Minibinder design against creatine kinase M-type

The binder covered a loop-rich surface of creatine kinase M-type, where exposed backbone and hydrophobic side chains lay among aspartates and arginines. Binding was never measured, and all structures and outcomes here came from computational prediction.

Target sequence: MPFGNTHNKFKLNYKPEEEYPDLSKHNNHMAKVLTLDLYKKLRDKETPSGFTLDDVIQTGVDNPGHPFIMTVGCVAGDEESYEVFKELFDPIISDRHGGYKPTDKHKTDLNHENLKGGRRPGPQLVAQQRSSGTGRRSRAHTLPRHCSRGEAEAVENSPLEVTLNSLTGEFKGKYYPLKSMTEKEQQQLIDDHFLFDKPVSPLLLASGMARDWPDARGIWHNDNKSFLVWVNEEDHLRVISMEKGGNMKEVFRRFCVGLQKIEEIFKKAGHPFMWNQHLGYVLTCPSNLGTGLRGGVHVKLAHLSKHPKFEEILTRLRLQKRGTGGVDTAAVGSVFDVSNADRLGSSEVEQVQLVVDGVKLMVEMEKKLEKGQSIDDMIPAQK

Starting binder, 65 residues in four helices: GMTNREANRVYLEQMLAIQRSRGYTKEEMRQKLAFFQEIDDDFEQDFFSDEEIAAFWELFEELLD

Folding the sequences together gives this model.
């Protein structure tokens, strides 16, 4: 149980009007959907594993929302959460995924040969660092057996760790459990930027925060450090393929091949990834349903980023950028981490293809703006 | 307009007020924020740059004290 919350049982002794959370200052998708009437309807429901509505919404109640970031505000504790709490999740999924309907179907395509283009751009425009990360969650039974000290070593040889250590060839690598990670190993991983996509500051790691979550936290990487798996609690995997150059085709190939090898081994061990025809890969956060794939490219856009339609262009291309909307953001960077906005309703190939094509167009726009030329005829049509 | 530091401060002060009212310890609040960042790609991966996330955590620790 990720949250193990006896709090729900105490709340059920009181009127729902009294226990309904104060969402008046919240700015997240959960807060917009969860009315008192819906709370009344769902508050006594429970998944087969014991996950409750209070567990589903706790992160969104505790984290009211950021002025620049529309967060989801709810989590699934198991794959059944999306069905038991569908009256909450379906509207949130629709809001977050562009109107994705409860009757819609998702398509998976991990055949990297279907990606067109994506070779390195010309050297004058792009400093690229790519990561292709996805949250993948296996339905592994974590340790149903209670452990003595000898059985604690069996815990460390979980199906996930065994799977990762069995990879061969270009995917031969090493697993670093955070609980036993030395300070030198920790600093090396930070210096290698394997932790840059998570806010694991040296201060947080030094405080032992990672050691407080012993069951699912480790980092694995292959020998040449181009492929990384971050192992989170509940066997939630983040699979990352990286390239310092701009070769998106190679990054995506490595991601697809590596992920499929991991998936096949998990399947043979009886721990397939959670997947269904409606939601694709079933993940803890609704924002990552579908592919769970972020295909990111670092691209220098010194002139385009100052164009009044910059954000509109990204939206029309179905792209997004990292960097919040503060007035001080533009002063730092002409290099942007641009990625696919979509996760659910299109395939991995389709989502990465949008990044390849959109970044190519934005580089062309940048070149024109550098020469003082208009880009009005290049701006994508709405829709 | 609002700077990133101003926006982060608004968020963190509201979050900490809520979580303190629930009686969470400082260590529990660190763990909850770290967990939230691990599972919510919209919060961290999709919106914060590396420099922004570092500044965010620095401000969090300042306000936690």

The first candidate changed binder Tyr11 to Leu in helix 1 and Asp42 to Trp in helix 3, and was predicted to be severely damaging. Leucine still lay against target Gly65 and His66 but could not make the tyrosine's hydrogen bond to Asn63. Tryptophan gave up a salt bridge with target Arg96 for contact with Thr71. The binder shifted and lost contacts at its N-terminus. Either mutation could have been responsible, and the start remained the incumbent.

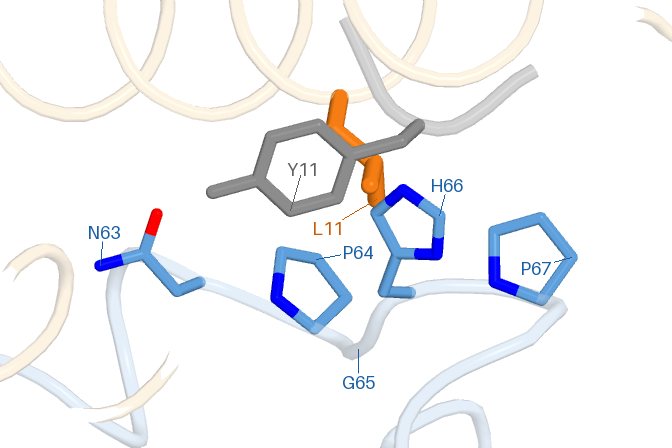
Binder Tyr11 to Leu near target Asn63, Gly65 and His66, with the old side chain gray, the new one orange and target residues blue. The close-ups each come from a single predicted structure, whose polar contacts are dashed; the text follows the consensus of the predictions, so the two can differ.

Mutating binder Phe36 to Arg in helix 2 and Phe48 to Tyr in the loop after helix 3 was predicted to be highly damaging. Phe36 had rested on target Asn63 and Thr71, and Phe48 on target Ile69 and Thr324. Added charge or polarity may have suited these sites poorly, but the candidate could not be placed reliably, so its contacts were unknown.

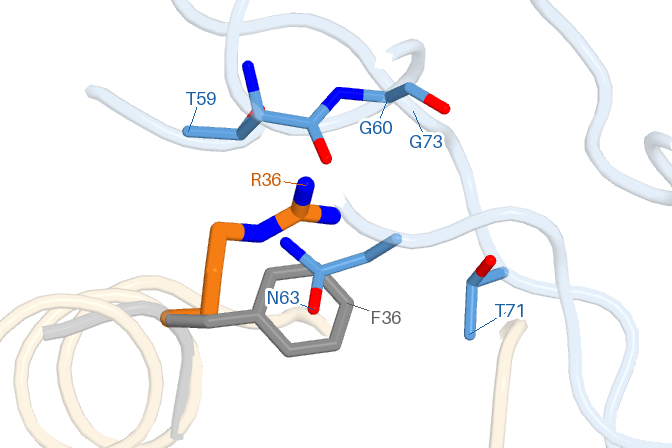
Binder Phe36 to Arg, laid onto the incumbent's pose, near target Asn63 and Thr71.

Binder Arg30 to His and Ala34 to Gly, both in helix 2, were predicted to be very damaging. The original residues only grazed target Met209, and their replacements only grazed Ser207 and Arg211, so local contacts explained little. Glycine may have destabilized the helix, since the binder moved and lost distant hydrogen bonds to target Thr324 and Val327.

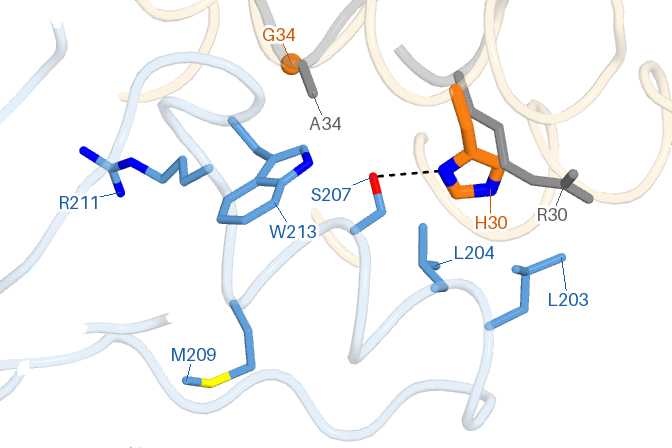
Binder Arg30 to His and Ala34 to Gly near target Ser207, Met209 and Arg211.

In helix 1, binder Ala7 to Arg and Arg22 to His were predicted to be tolerated, leaving the incumbent in place. Arg7 kept contact with target Phe68, lost Pro67 and added a hydrogen bond to the Thr324 backbone. His22 held target Asp62 through a hydrogen bond instead of a salt bridge. The gains and losses may have cancelled.

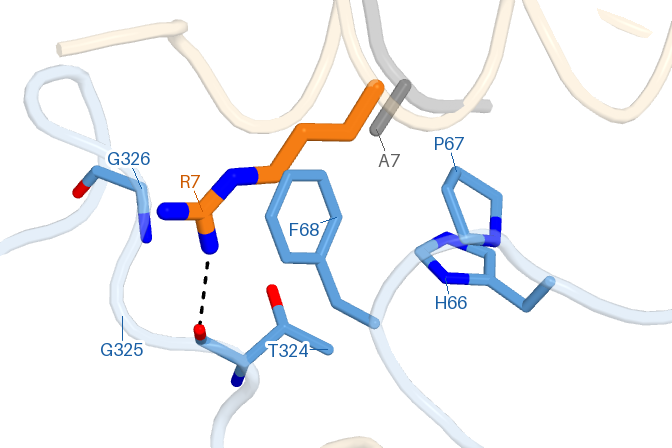
Binder Ala7 to Arg near target Pro67, Phe68 and Thr324.

Pairing binder Glu27 to Ile in helix 2 with Phe43 to Leu in helix 3 was predicted to be damaging. Position 27 lost a marginal contact with target Met209. Leu43 settled against target His66, whereas phenylalanine had brushed Ile69 and Thr71. Binder Asn4 also lost a hydrogen bond to target Asp328, but these small changes did not clearly explain the decline.

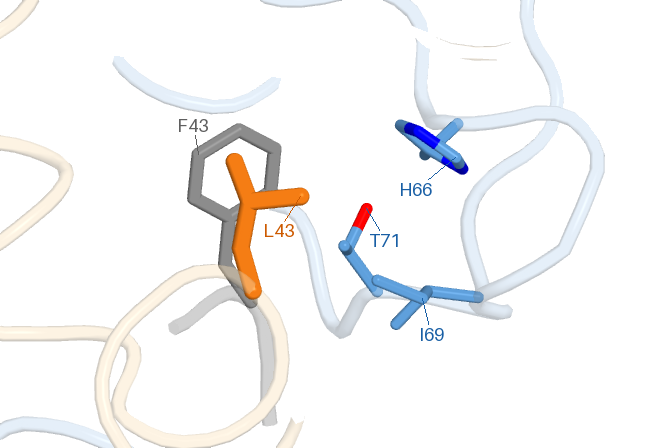
Binder Phe43 to Leu near target His66, Ile69 and Thr71.

Binder Ala34 to Ile in helix 2, with Asp40 to Glu in the following loop, was predicted to be advantageous. Isoleucine reached target Leu205 and Ala206. Where aspartate had only skimmed the surface, Glu40 fitted against target Thr71 and Val72 and hydrogen bonded to the backbone of Val72 and Gly73. Its extra methylene probably brought the carboxylate within reach of those amides. Binder Phe43 also gained packing, while binder Asp46 lost its salt bridges. Neither mutation was tested alone, and both passed into the new incumbent.

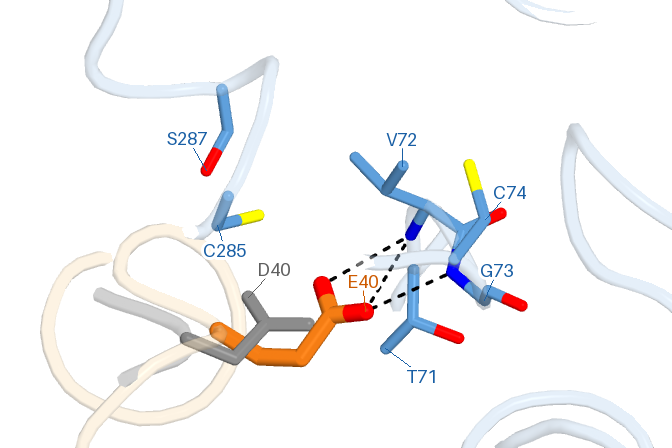
Binder Asp40 to Glu near target Thr71, Val72 and Gly73.

Changing binder Glu40 to Met and Phe43 to Leu was predicted to be severely damaging. Methionine, lacking a carboxylate, lost the hydrogen bonds to the target backbone. Leucine gave up the ring's packing against target His66, Ile69 and Thr71, and the binder moved. Both losses plausibly contributed, and the incumbent stood.

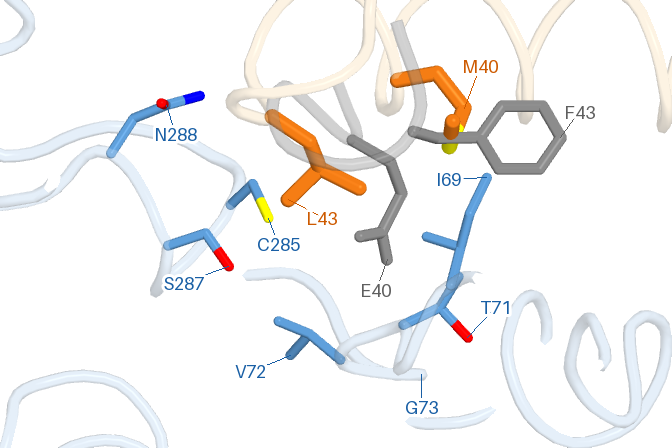
Binder Glu40 to Met and Phe43 to Leu near target Ile69, Thr71, Val72 and Gly73.

The next candidate combined binder Asn4 to Lys in helix 1 with Asp46 to Leu in helix 3, and was predicted to be advantageous. Lysine exchanged hydrogen bonds with target Thr324, Gly326 and Thr329 for one to the Thr324 backbone and contact with Phe68. Binder Asp46 had been scarcely engaged, whereas leucine lay against target His66 and Phe68 and paired its backbone with that of Thr324. Covering those rings with nonpolar carbon may have helped, although binder Ile34 lost its packing. This candidate became the incumbent, carrying both mutations forward.

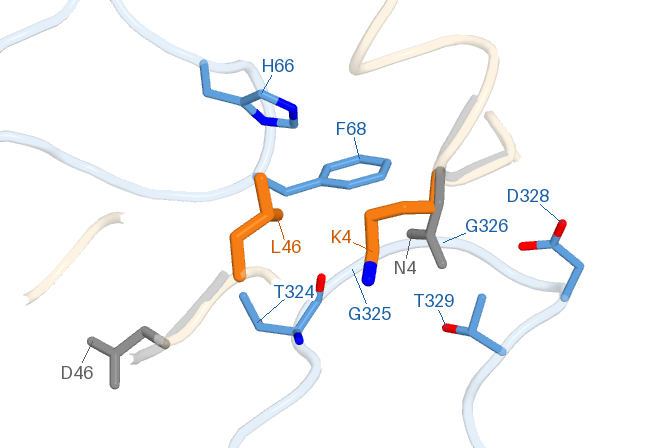
Binder Asn4 to Lys and Asp46 to Leu near target His66, Phe68 and Thr324.

Binder Tyr11 to Met in helix 1 and Gln45 to Leu in helix 3 were predicted to be tolerated, with no gain over the incumbent. Methionine preserved packing against target Gly65 and His66 without the hydrogen bond to Asn63. Leucine kept the contact with target Gln320 and the backbone bond to Gly323, and added another to Thr324. Backbone pairing requires no particular side chain, which may explain the tolerance there.

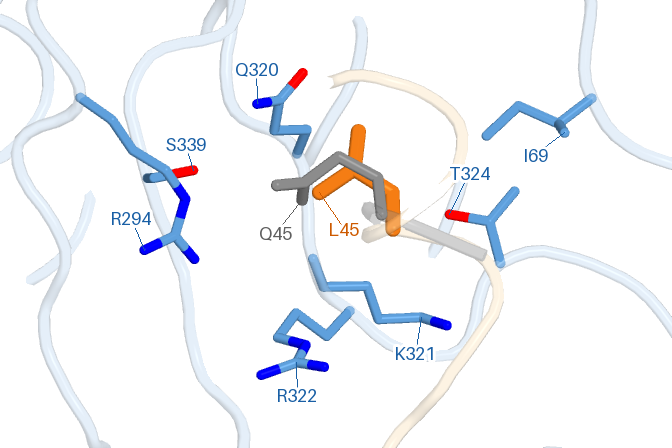
Binder Gln45 to Leu near target Gln320 and Thr324.

For binder Arg22 to Lys with Gln45 to Arg, the prediction was neutral, and neither was kept. Lysine conserved the positive charge and the salt bridge to target Asp62. Arg45 retained the backbone bond to target Gly323 while adding contact with Ile69 and a hydrogen bond to Gln320, without evident benefit.

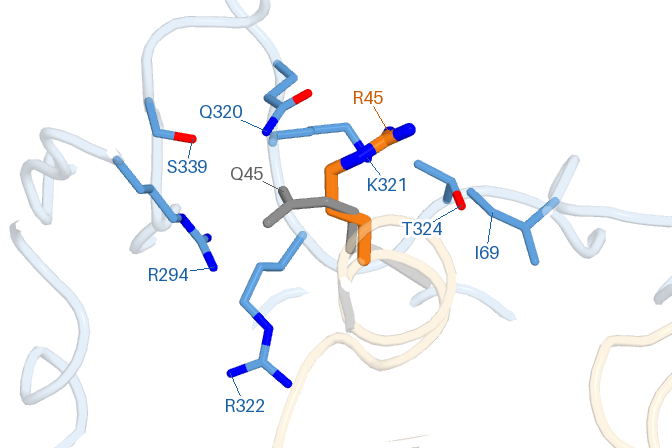
Binder Gln45 to Arg near target Ile69 and Gln320.

Two helix 1 mutations, binder Tyr11 to Phe and Ile18 to Val, were predicted to be tolerated and did not displace the incumbent. Valine stayed on target Pro64 and also met Asp62. Phenylalanine, like methionine, covered target Gly65 and His66 without bonding to Asn63. The tyrosine hydroxyl thus seemed dispensable, casting suspicion on Asp42 to Trp in the first candidate, though leucine at position 11 was never tested separately.

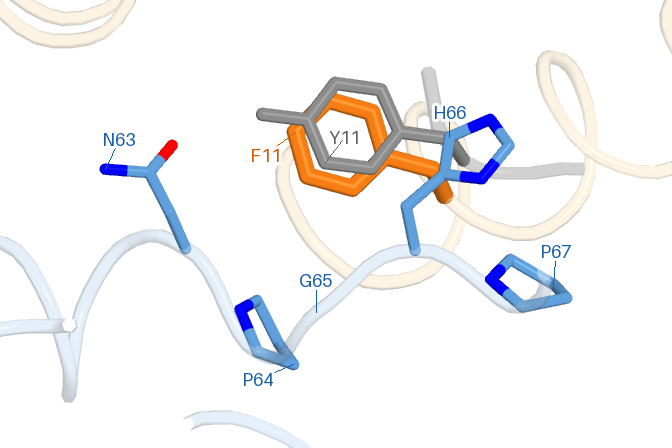
Binder Tyr11 to Phe near target Asn63, Gly65 and His66.

Mutating binder Glu40 to Asp, together with Glu61 to Pro in helix 4, was predicted to be highly damaging. The shorter acid still touched target Thr71 but no longer bonded to the Val72 and Gly73 backbone, and the binder shifted. Position 61 lost only a faint contact with target Leu203, but proline could also have disrupted its helix.

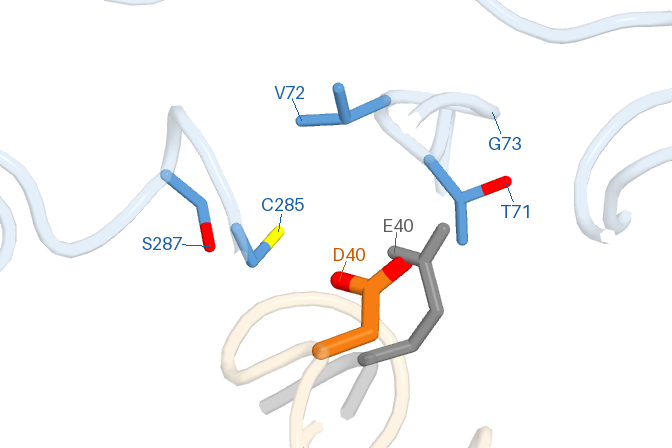
Binder Glu40 to Asp near target Thr71, Val72 and Gly73.

Binder Asn8 to Tyr in helix 1 and Glu44 to Trp in helix 3 were predicted to be very damaging. Asparagine had hydrogen bonded to target His66, and glutamate had sat at the fringe of target Arg238 and Arg322. Neither aromatic replacement found a lasting contact, and the pose changed. Excess bulk, the missing hydrogen bond or reduced charge attraction could each have mattered.

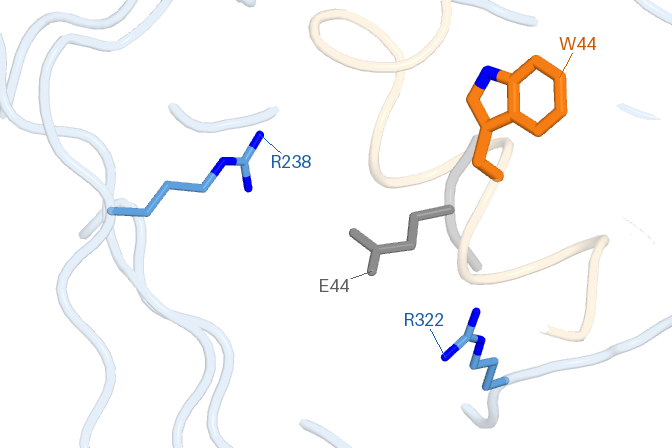
Binder Glu44 to Trp near target Arg238 and Arg322.

A candidate with binder Glu40 to Ile and Glu61 to Asp was predicted to be severely damaging. Isoleucine met target Cys285 but offered no side-chain hydrogen bonds to Val72 and Gly73. Binder Asp61 made no stable contact, and the binder moved. Because the mutation at 61 was conservative and peripheral, losing Glu40 was the likelier cause.

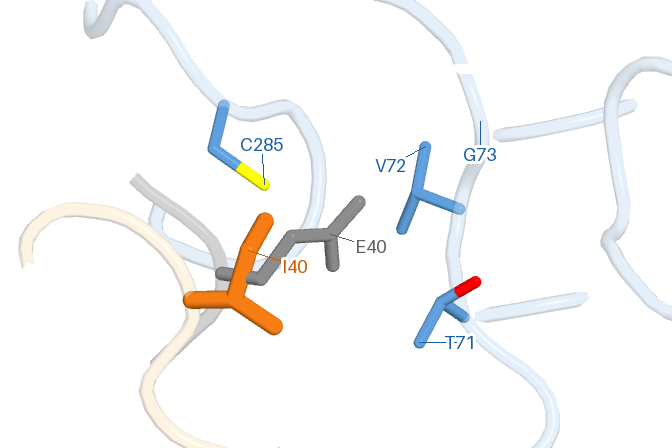
Binder Glu40 to Ile near target Val72, Gly73 and Cys285.

The best design carried Asn4 to Lys, Ala34 to Ile, Asp40 to Glu and Asp46 to Leu. It was predicted to be far better than the start, with a confidently modelled interface.

Final sequence: GMTKREANRVYLEQMLAIQRSRGYTKEEMRQKLIFFQEIEDDFEQLFFSDEEIAAFWELFEELLD

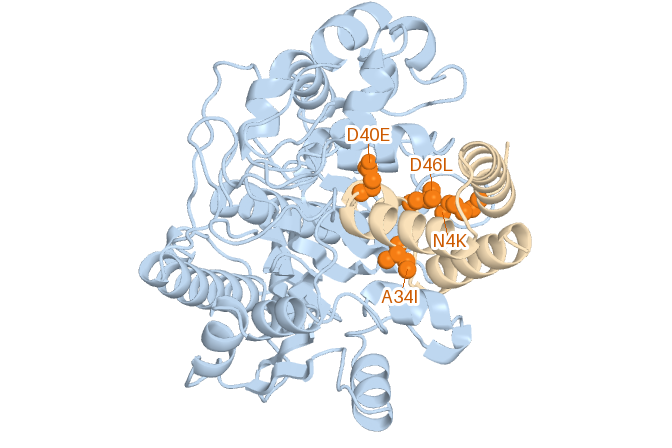
The final complex, with the target pale blue, the binder pale orange and side chains that differ from the start as orange spheres.

The predictions most consistently favored glutamate at binder position 40, apparently long enough to bond with the backbone of target Val72 and Gly73. They also favored Lys4 and Leu46 together against target Phe68, and Phe43 against target His66, Ile69 and Thr71. Binder Phe36 supplied further packing, while binder Asn8, Asp41 and Asp42 gave polar partners to target His66, Arg238 and Arg96, respectively. Position 11 accepted tyrosine, phenylalanine or methionine, position 22 accepted several hydrogen bond donors for target Asp62, and position 45 was permissive. With the caveat that every mutation came paired with another, the predictions disfavored shorter or nonpolar residues at 40, leucine at 43, bulky aromatics at 8, 42 and 44, added polarity at 36 and 48, and glycine or proline within the helices.